Mutations in a minibinder against a DUF4440 domain-containing protein

The target is a DUF4440 domain-containing protein, with the sequence: MEQQISELEQQRFNYLLNKQYDEFAALCDADLRYVHSSGAIDDLSSYLQKLKSGFYEYQQLDYDINQVIDMQDYVMVTGDFYAQVLVDGQPISLKNRALCIWKKRGDEFKFFMYQGTPFTK

The starting minibinder had the sequence: SEPVTEEQVDEALDKLEEAVTKAQNTTDPEEEKKLVKEVNYYLGKLTRLIYMYKKQNTSEEGKAAVERFADRKAKLRDLAIGYVAKHRQ

The two are predicted to dock like this:
């Protein structure tokens, strides 16, 4: 389970970095909730629209996974999220204490939630 | 799951370092694009490898190795941030 989740996190980032947005969407649950550290909230539809339009352009992504916690129908992933991203063409550096949730769907997992809290160290 | 060895993590860190160093020294935009993809690939691979190593190696020696891996990756990520954040003409 931990290996599969760590592979999915790698795959999620790879799709975003290579602009494979339809493949990224296929990893996501239809009820995705993405809370950016700015406080902005995207669902799957609004996140994809912003990705495909170029409003978000990820340049670098890294994740230091702390825990992968099996919670039966969900898997919780905690860690430190690092990003270089263009937001409406403006370069932003992110360091977030991140919580991710993957929803179990049969033998698969779907990306269900992200929330990040910024940190400076 | 298969054990992750210290050597596997060090090899991935060496590959990341090689890609970052080459990206800093190239002036060819197509080579730069390939190297940035390689940097991002090894950052992602290290996410998986370092986490699996940490999970499998809970001794004090294993914890010390994880700190060493994380510190080295952080330095290489920071070098790559300075490079990636700059726009090329």
């Amino acid at each position: 389970m931990e290996q599969q989740i760590s592979e999915l996190e790698q795959q999620r980032f790879n799709y975003l970095l290579n602009k494979q947005y339809d493949e990224f969407a296929a990893l996501c649950d239809a009820d995705l909730r993405y809370v950016h550290s700015s406080g902005a909230i995207d669902d799957l539809s609004s996140y994809l629209q912003k990705l495909k339009s170029g409003f978000y352009e990820y340049q670098q992504l890294d994740y230091d996974i702390n825990q992968v916690i099996d919670m039966q129908d969900y898997v919780m992933v905690t860690g430190d999220f690092y990003a270089q991203v263009l937001v409406d063409g403006q370069p932003i550096s992110l360091k977030n204490r991140a919580l991710c949730i993957w929803k179990k769907r049969g033998d698969e997992f779907k990306f269900f939630m992200y929330q990040g809290t910024p940190f400076t160290k | 799951s298969e054990p992750v060895t210290e050597e596997q993590v060090d090899e991935a860190l060496d590959k990341l370092e090689e890609a970052v160093t080459k990206a800093q020294n190239t002036t060819d935009p197509e080579e730069e694009k390939k190297l940035v993809k390689e940097v991002n690939y090894y950052l992602g691979k290290l996410t998986r490898l370092i986490y699996m190593y940490k999970k499998q190696n809970t001794s004090e020696e294993g914890k010390a190795a994880v700190e060493r891996f994380a510190d080295r990756k952080a330095k290489l990520r920071d070098l790559a941030i300075g490079y990636v954040a700059k726009h090329r003409q």

All structures and mutational effects described here were obtained by computation, and none was measured experimentally.

The first variant, K37Q/G44D/R77H, was predicted to perform far worse than the starting design, which remained the working design. No reliable complex emerged. In helix 3 of the binder, Arg77 had formed salt bridges with the target's Asp62 and Asp64 and rested against its Tyr82. A shorter, mostly neutral histidine would replace this poorly, though the accompanying mutations in helix 2 may have contributed.

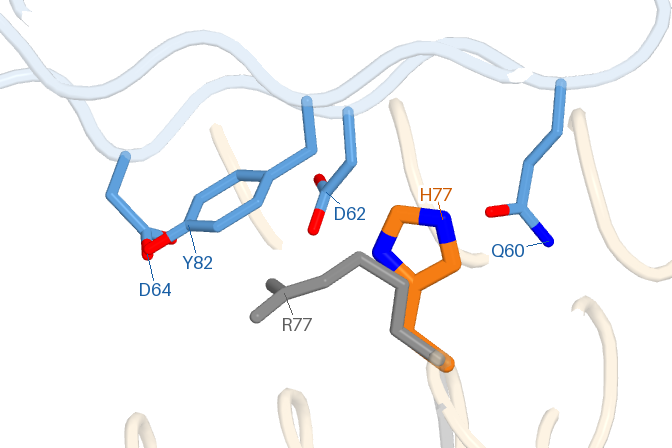
R77H laid onto the earlier pose near target Asp62, Asp64 and Tyr82, with the old side chain gray, the new one orange and target residues blue. In every panel, a dashed line is a polar contact in that particular model; the description keeps to bonds found in a majority of the models.

N40Q/G44S/I81Y greatly loosened the predicted grip and was dropped. The binder's Gln40 hydrogen-bonded to the backbone of target Leu61 instead of Gln59, and its Tyr81 covered much more of the target's strands than isoleucine had. However, Ser44 now pressed against target Gln10, which glycine had only grazed, and helix 2 lost contact with target Gln3, Glu7 and, through Leu43, Gln60. Crowding at position 44 may have outweighed the gains.

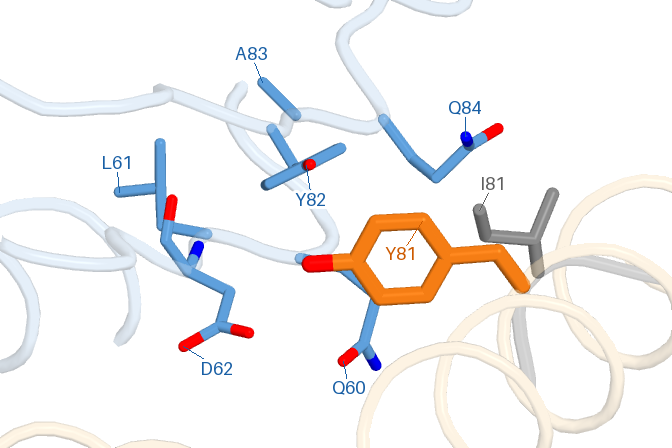
I81Y beside target Gln60, Asp62, Tyr82 and Gln84.

N40Q/M52I/K55D/K73L was unfavorable for predicted binding and was discarded. The binder settled in a different pose, with its Gln40 against target Asp31, Arg33, Phe112 and Met113. Binder Lys55 had paired with target Glu2, Met52 had touched Glu2 and Gln3, and Lys73 had paired with Asp62 and Asp64. Removing both positive charges from an acidic surface plausibly made the original site less attractive.

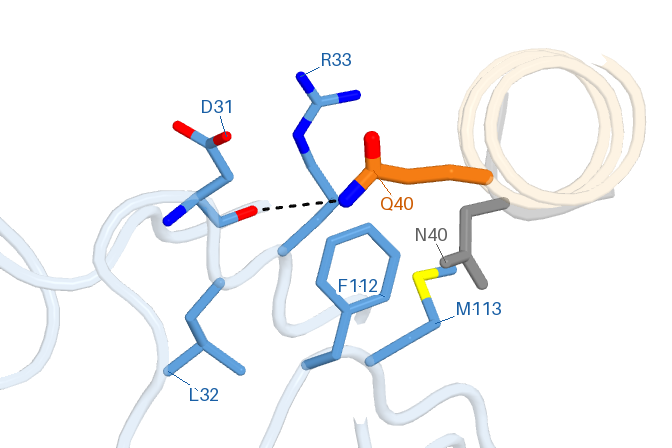
N40Q with the old binder laid onto the new pose, near target Asp31, Arg33, Phe112 and Met113.

What L43A/R48E/Y51W did to predicted binding was reduce it sharply, so it too was left behind. The model could not place the binder with confidence. In helix 2, Leu43 had lain against target Gln60 and Asp62, Arg48 against Ser6 and Glu7, and Tyr51 between Glu2 and Val68. A glutamate facing target Glu7 would be repelled, but the smaller alanine and bulkier tryptophan could also have hurt.

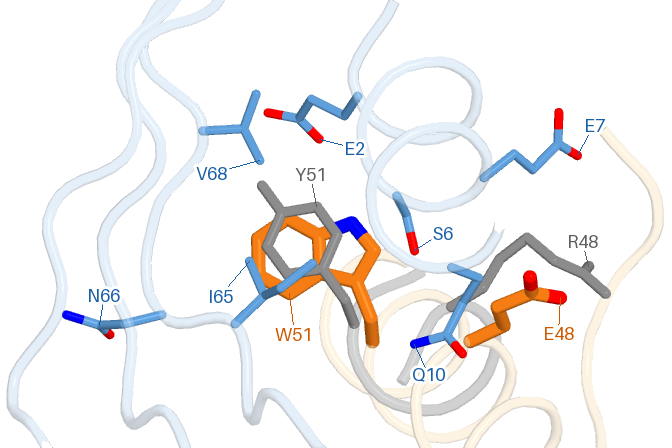
Y51W and R48E near target Glu2, Glu7, Gln10 and Val68.

R48Q/A80I came out as affinity-enhancing in the prediction and became the working design. In helix 2, Gln48 kept contact with target Ser6 but gave up Glu7 and the hydrogen bond to Gln10. In helix 3, Ile80 only brushed target Gln60, as alanine had. Binder Arg77 gained a hydrogen bond to target Tyr82, while Asn40 lost its bond to the target backbone. These mixed changes do not readily explain the improvement.

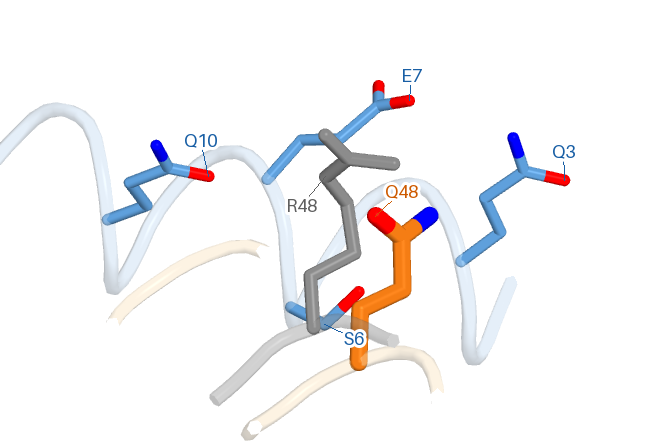
R48Q beside target Ser6, Glu7 and Gln10.

Q48V/K73Q amounted to a large downgrade in predicted binding and was rejected. No dependable pose was found. The binder's Gln48 had touched only target Ser6, whereas its Lys73 had formed salt bridges with Asp62 and Asp64. Losing that charge seems the likelier cause, although valine is also a poor helix former.

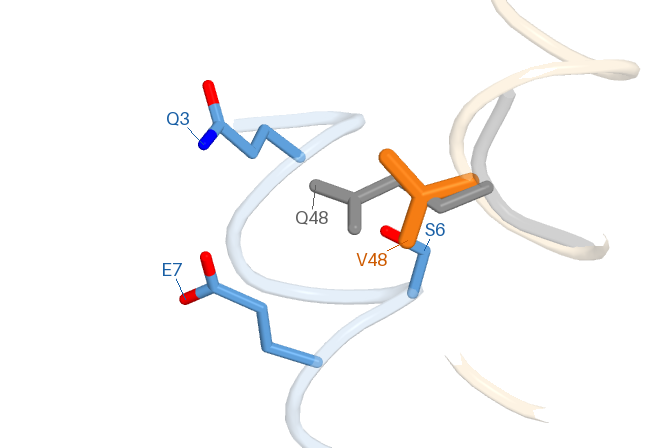
Q48V laid onto the earlier pose near target Gln3, Ser6 and Glu7.

Against the target, G44A/Y51V/K73H/V84T was predicted to do far worse than the working design, which stayed in place. Again the pose was uncertain. The mutations added bulk opposite target Gln10, removed the tyrosine that hydrogen-bonded to target Glu2 and the Val68 backbone, and put a polar group near target Gln59 and Gln84. They also removed binder Lys73, a feature shared with the previous variant, though its effect was not isolated.

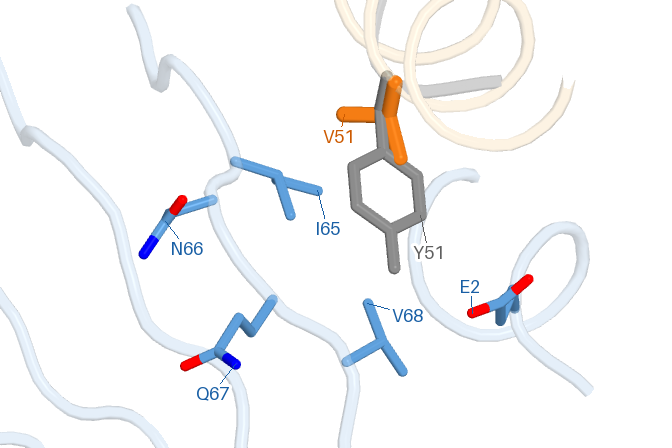
Y51V laid onto the earlier pose near target Glu2, Ile65 and Val68.

Q48R/I81F left the predicted grip about as it was and was not adopted. The restored binder Arg48 regained target Glu7 and Gln10. Whereas the binder's Ile81 had reached only Gln84, phenylalanine spread across target Gln60, Leu61, Tyr82, Ala83 and Gln84, a surface apparently suited to a flat ring. Losses elsewhere, including the bond from binder Arg77 to target Tyr82, may have offset this.

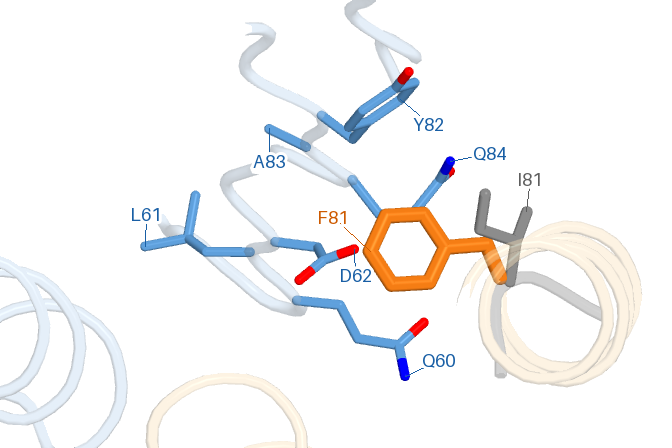
I81F beside target Gln60, Leu61, Tyr82, Ala83 and Gln84.

K45H/Q48R/Y51F/R88K was computed to be unfavorable for binding and was set aside. Without a hydroxyl, binder Phe51 lost the hydrogen bonds to target Glu2 and Val68. Near the end of helix 3, Arg88 had bonded to target Gln59 and Gln84 and touched Leu86 and Pro91, but lysine made no lasting contact. Binder His45 remained peripheral and Arg48 recovered target Glu7, so the lost polar contacts are the more plausible explanation.

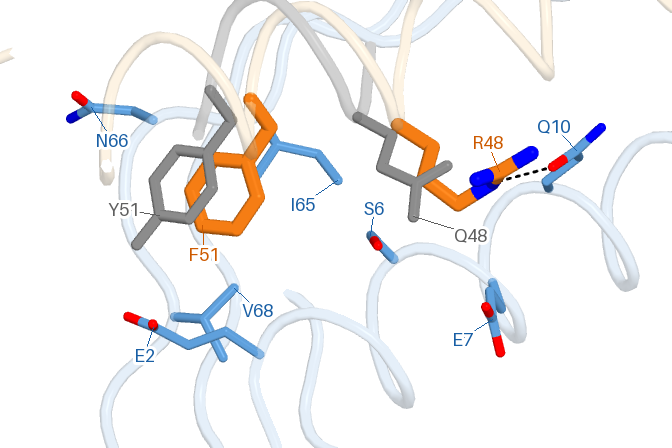
Y51F and Q48R near target Glu2, Ser6, Glu7 and Val68.

The effect of Q48L/A70R/I81Y/V84I was to reduce predicted binding, and the working design stood. Individually the new binder residues looked productive: Leu48 added target Gln3, Arg70 reached Asp64, Ile65 and Asn66 where alanine had made no steady contact, and Tyr81 bonded to the Asp62 backbone. But the pose shifted, Ile84 exchanged target Gln59 and Gln84 for Gln60, and contacts with target Leu17, Glu2 and Pro91 were lost. The local gains may have come at the expense of overall fit.

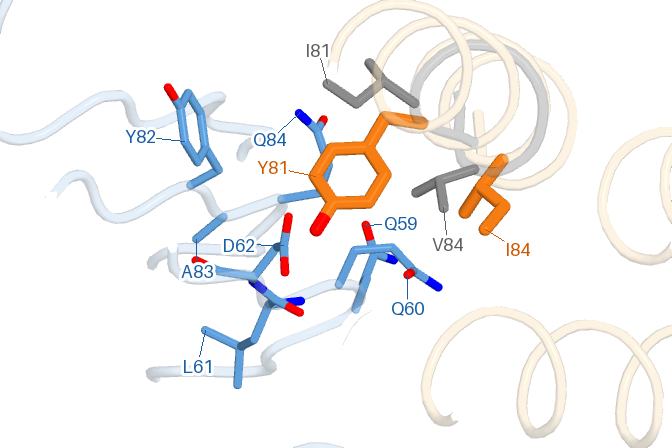
I81Y and V84I near target Gln59, Gln60, Asp62 and Gln84.

R77K/R88Y was strongly affinity-reducing in the model and was not kept. It gave no trustworthy complex, despite preserving the charge at binder position 77. Lysine lacks the broad guanidinium group with which arginine could engage target Asp62, Asp64 and Tyr82 together. Binder Arg88, with its bonds to target Gln59 and Gln84, was removed too, so the two losses cannot be separated.

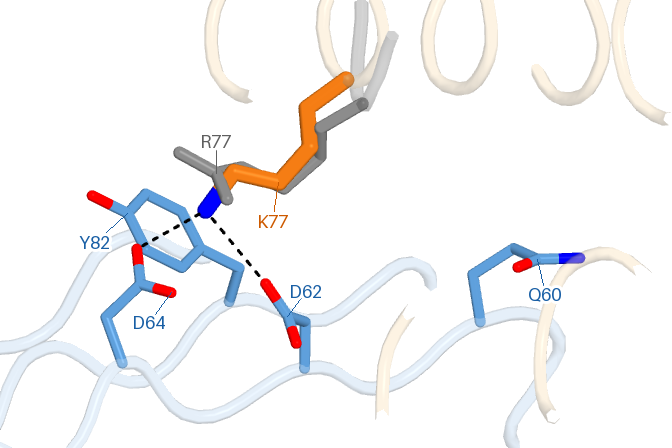
R77K near target Asp62, Asp64 and Tyr82.

N40Q/Y51T/A70M/I81F was a predicted upgrade and took over as the working design. Binder Gln40 kept target Leu17 and added Gln60 and a bond to the Leu61 backbone, Met70 reached target Asp64, and Phe81 again covered the strand surface. Thr51 retained only target Glu2 and Ile65, yet binder Met52 and Lys55 gained contacts at the target's N-terminus. The smaller residue may have let helix 2 settle closer. Since Gln40 and Phe81 had each appeared before without a net gain, the credit belongs to the combination.

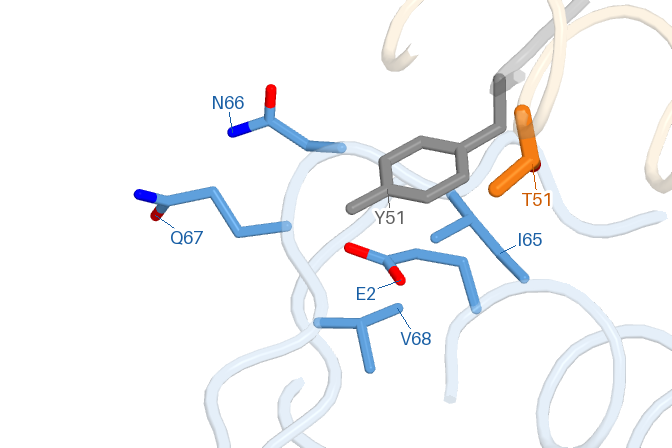
Y51T beside target Glu2, Ile65 and Val68.

V36L/Q48R/I80A was predicted to perform better than the working design and replaced it. It reversed both earlier adopted mutations at binder positions 48 and 80. Arg48 lay along target Ser6 and Glu7, where glutamine had hydrogen-bonded to Glu7, and the backbone of Ala80 now bonded to target Gln60. Binder Leu36, like valine, hardly reached Gln60. Better charge complementarity and a closer approach of helix 3 are possible reasons, but the preferences here evidently depended on context.

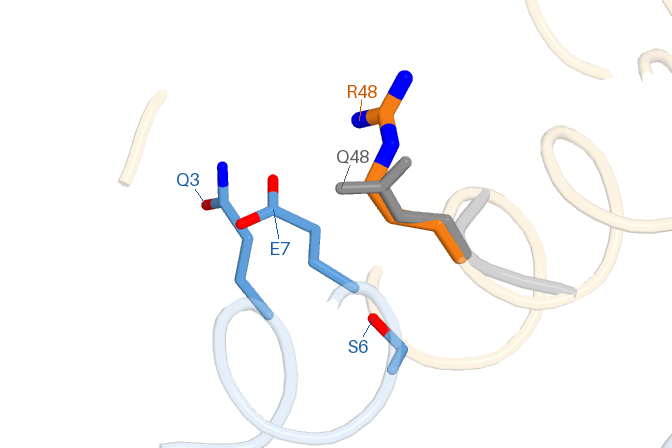
Q48R beside target Gln3, Ser6 and Glu7.

L36P/F81M loosened the computed grip and was not carried forward. Binder Met81 kept most of the phenylalanine's contacts but lost target Leu61, and binder Gln40 lost Gln60. Pro36 had no persistent contact with the target and could have distorted helix 2. Either that or the flexibility of methionine compared with a ring might account for the decline.

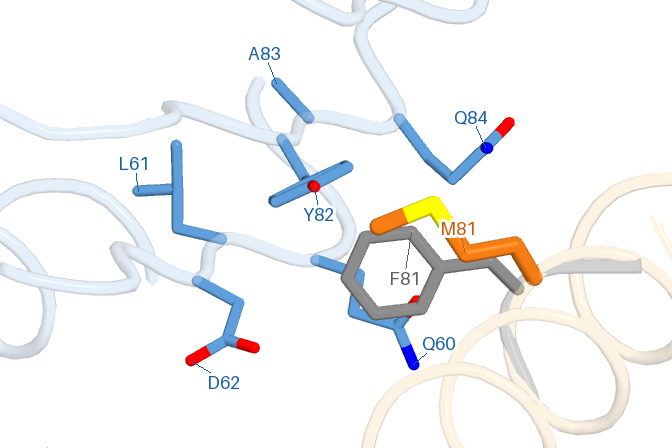
F81M beside target Gln60, Leu61, Tyr82 and Gln84.

G44D/A80V/F81E/Q89R was strongly unfavorable for predicted binding and was discarded. Binder Glu81 touched only target Gln84, abandoning the rest of the ring's footprint. Asp44 pushed against target Gln10 while the neighboring Arg48 lost Glu7, Val80 traded the backbone bond to target Gln60 for simple contact, and the terminal Arg89 found no partner. Lost packing and extra negative charge against an acidic face probably both counted.

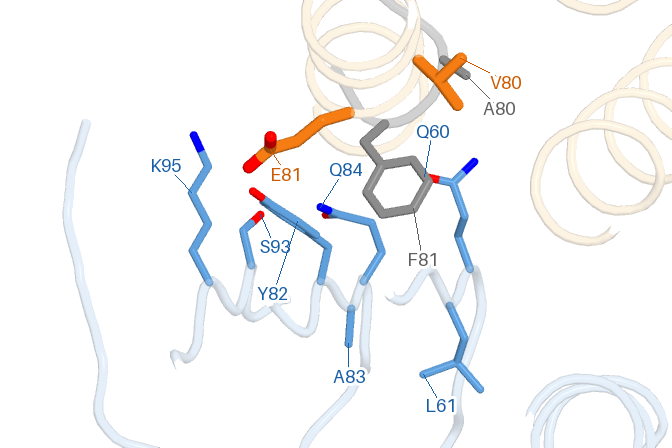
F81E and A80V near target Gln60, Tyr82 and Gln84.

Q40N/R77W sharply reduced predicted binding, leaving the working design unchanged. No convincing pose was obtained. Asparagine, which shortened the binder side chain that reached target Leu61, had been tolerated in earlier designs. Suspicion therefore falls mainly on tryptophan, which cannot reproduce the salt bridges from binder Arg77 to target Asp62 and Asp64.

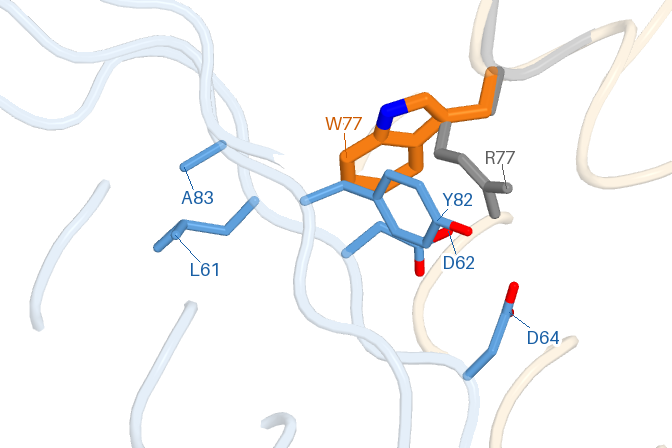
R77W laid onto the earlier pose near target Asp62, Asp64 and Tyr82.

Q40M/K73P/F81Y/Q89M was predicted to be strongly affinity-reducing and was rejected. Its placement on the target was unreliable. Binder Met40 could not make glutamine's bond to the target Leu61 backbone, and Pro73 both removed the charge facing target Asp62 and Asp64 and threatened helix 3. The hydroxyl added at binder position 81 and the mutation at peripheral position 89 could not be judged separately.

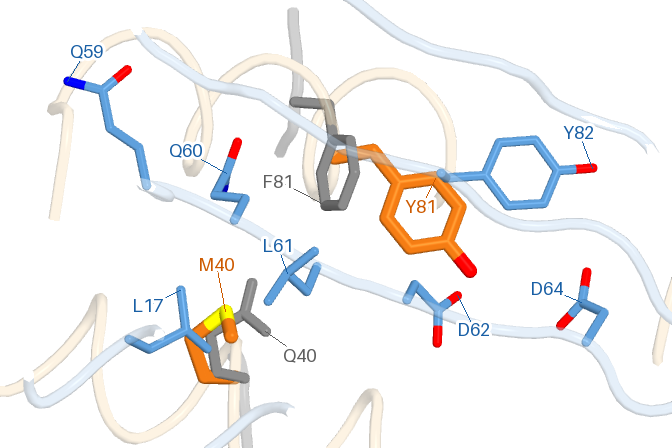
F81Y and Q40M laid onto the earlier pose near target Leu17, Gln60, Leu61 and Tyr82.

The best design was thus the one produced by V36L/Q48R/I80A. It differed from the start by V36L/N40Q/Y51T/A70M/I81F and was predicted to bind far better, with a confidently modelled interface.

Its sequence was: SEPVTEEQVDEALDKLEEAVTKAQNTTDPEEEKKLLKEVQYYLGKLTRLITMYKKQNTSEEGKAAVERFMDRKAKLRDLAFGYVAKHRQ

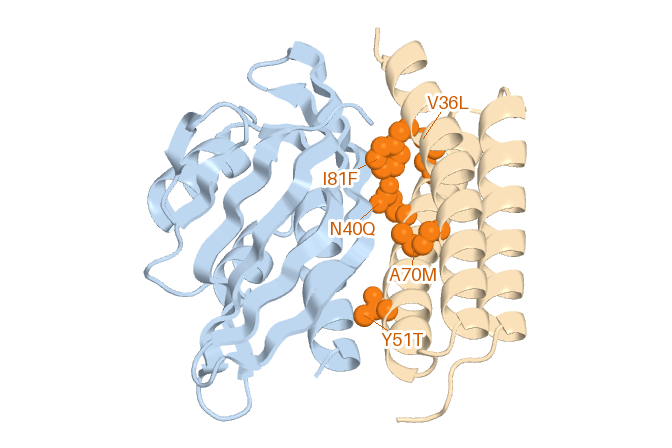
The final complex, with the target pale blue, the binder pale orange and side chains that differ from the start as orange spheres.

Above all, the predictions favored positive charge opposite target Asp62 and Asp64, supplied by binder Lys73 and Arg77. Every variant that replaced either fared worse, even with lysine at 77, although other mutations were always present. Along the same helix they favored phenylalanine at 81 over the target's strands, arginine at 88 for target Gln59 and Gln84, and, in the final context, methionine at 70 and alanine at 80.

On binder helix 2, the favored arrangement had glutamine at 40 bonding to the target Leu61 backbone, Leu43 and Thr47 against the Asp62 to Ile65 stretch, and Lys54 bonding to the Ile65 backbone. Binder Thr51, Met52 and Lys55 gathered around target Glu2, while position 48 accepted arginine or glutamine depending on its surroundings. The predictions argued against anything larger than glycine at binder position 44, new acidic residues on the binding face, prolines within the helices and tyrosine at 81, though each was seen only in combination.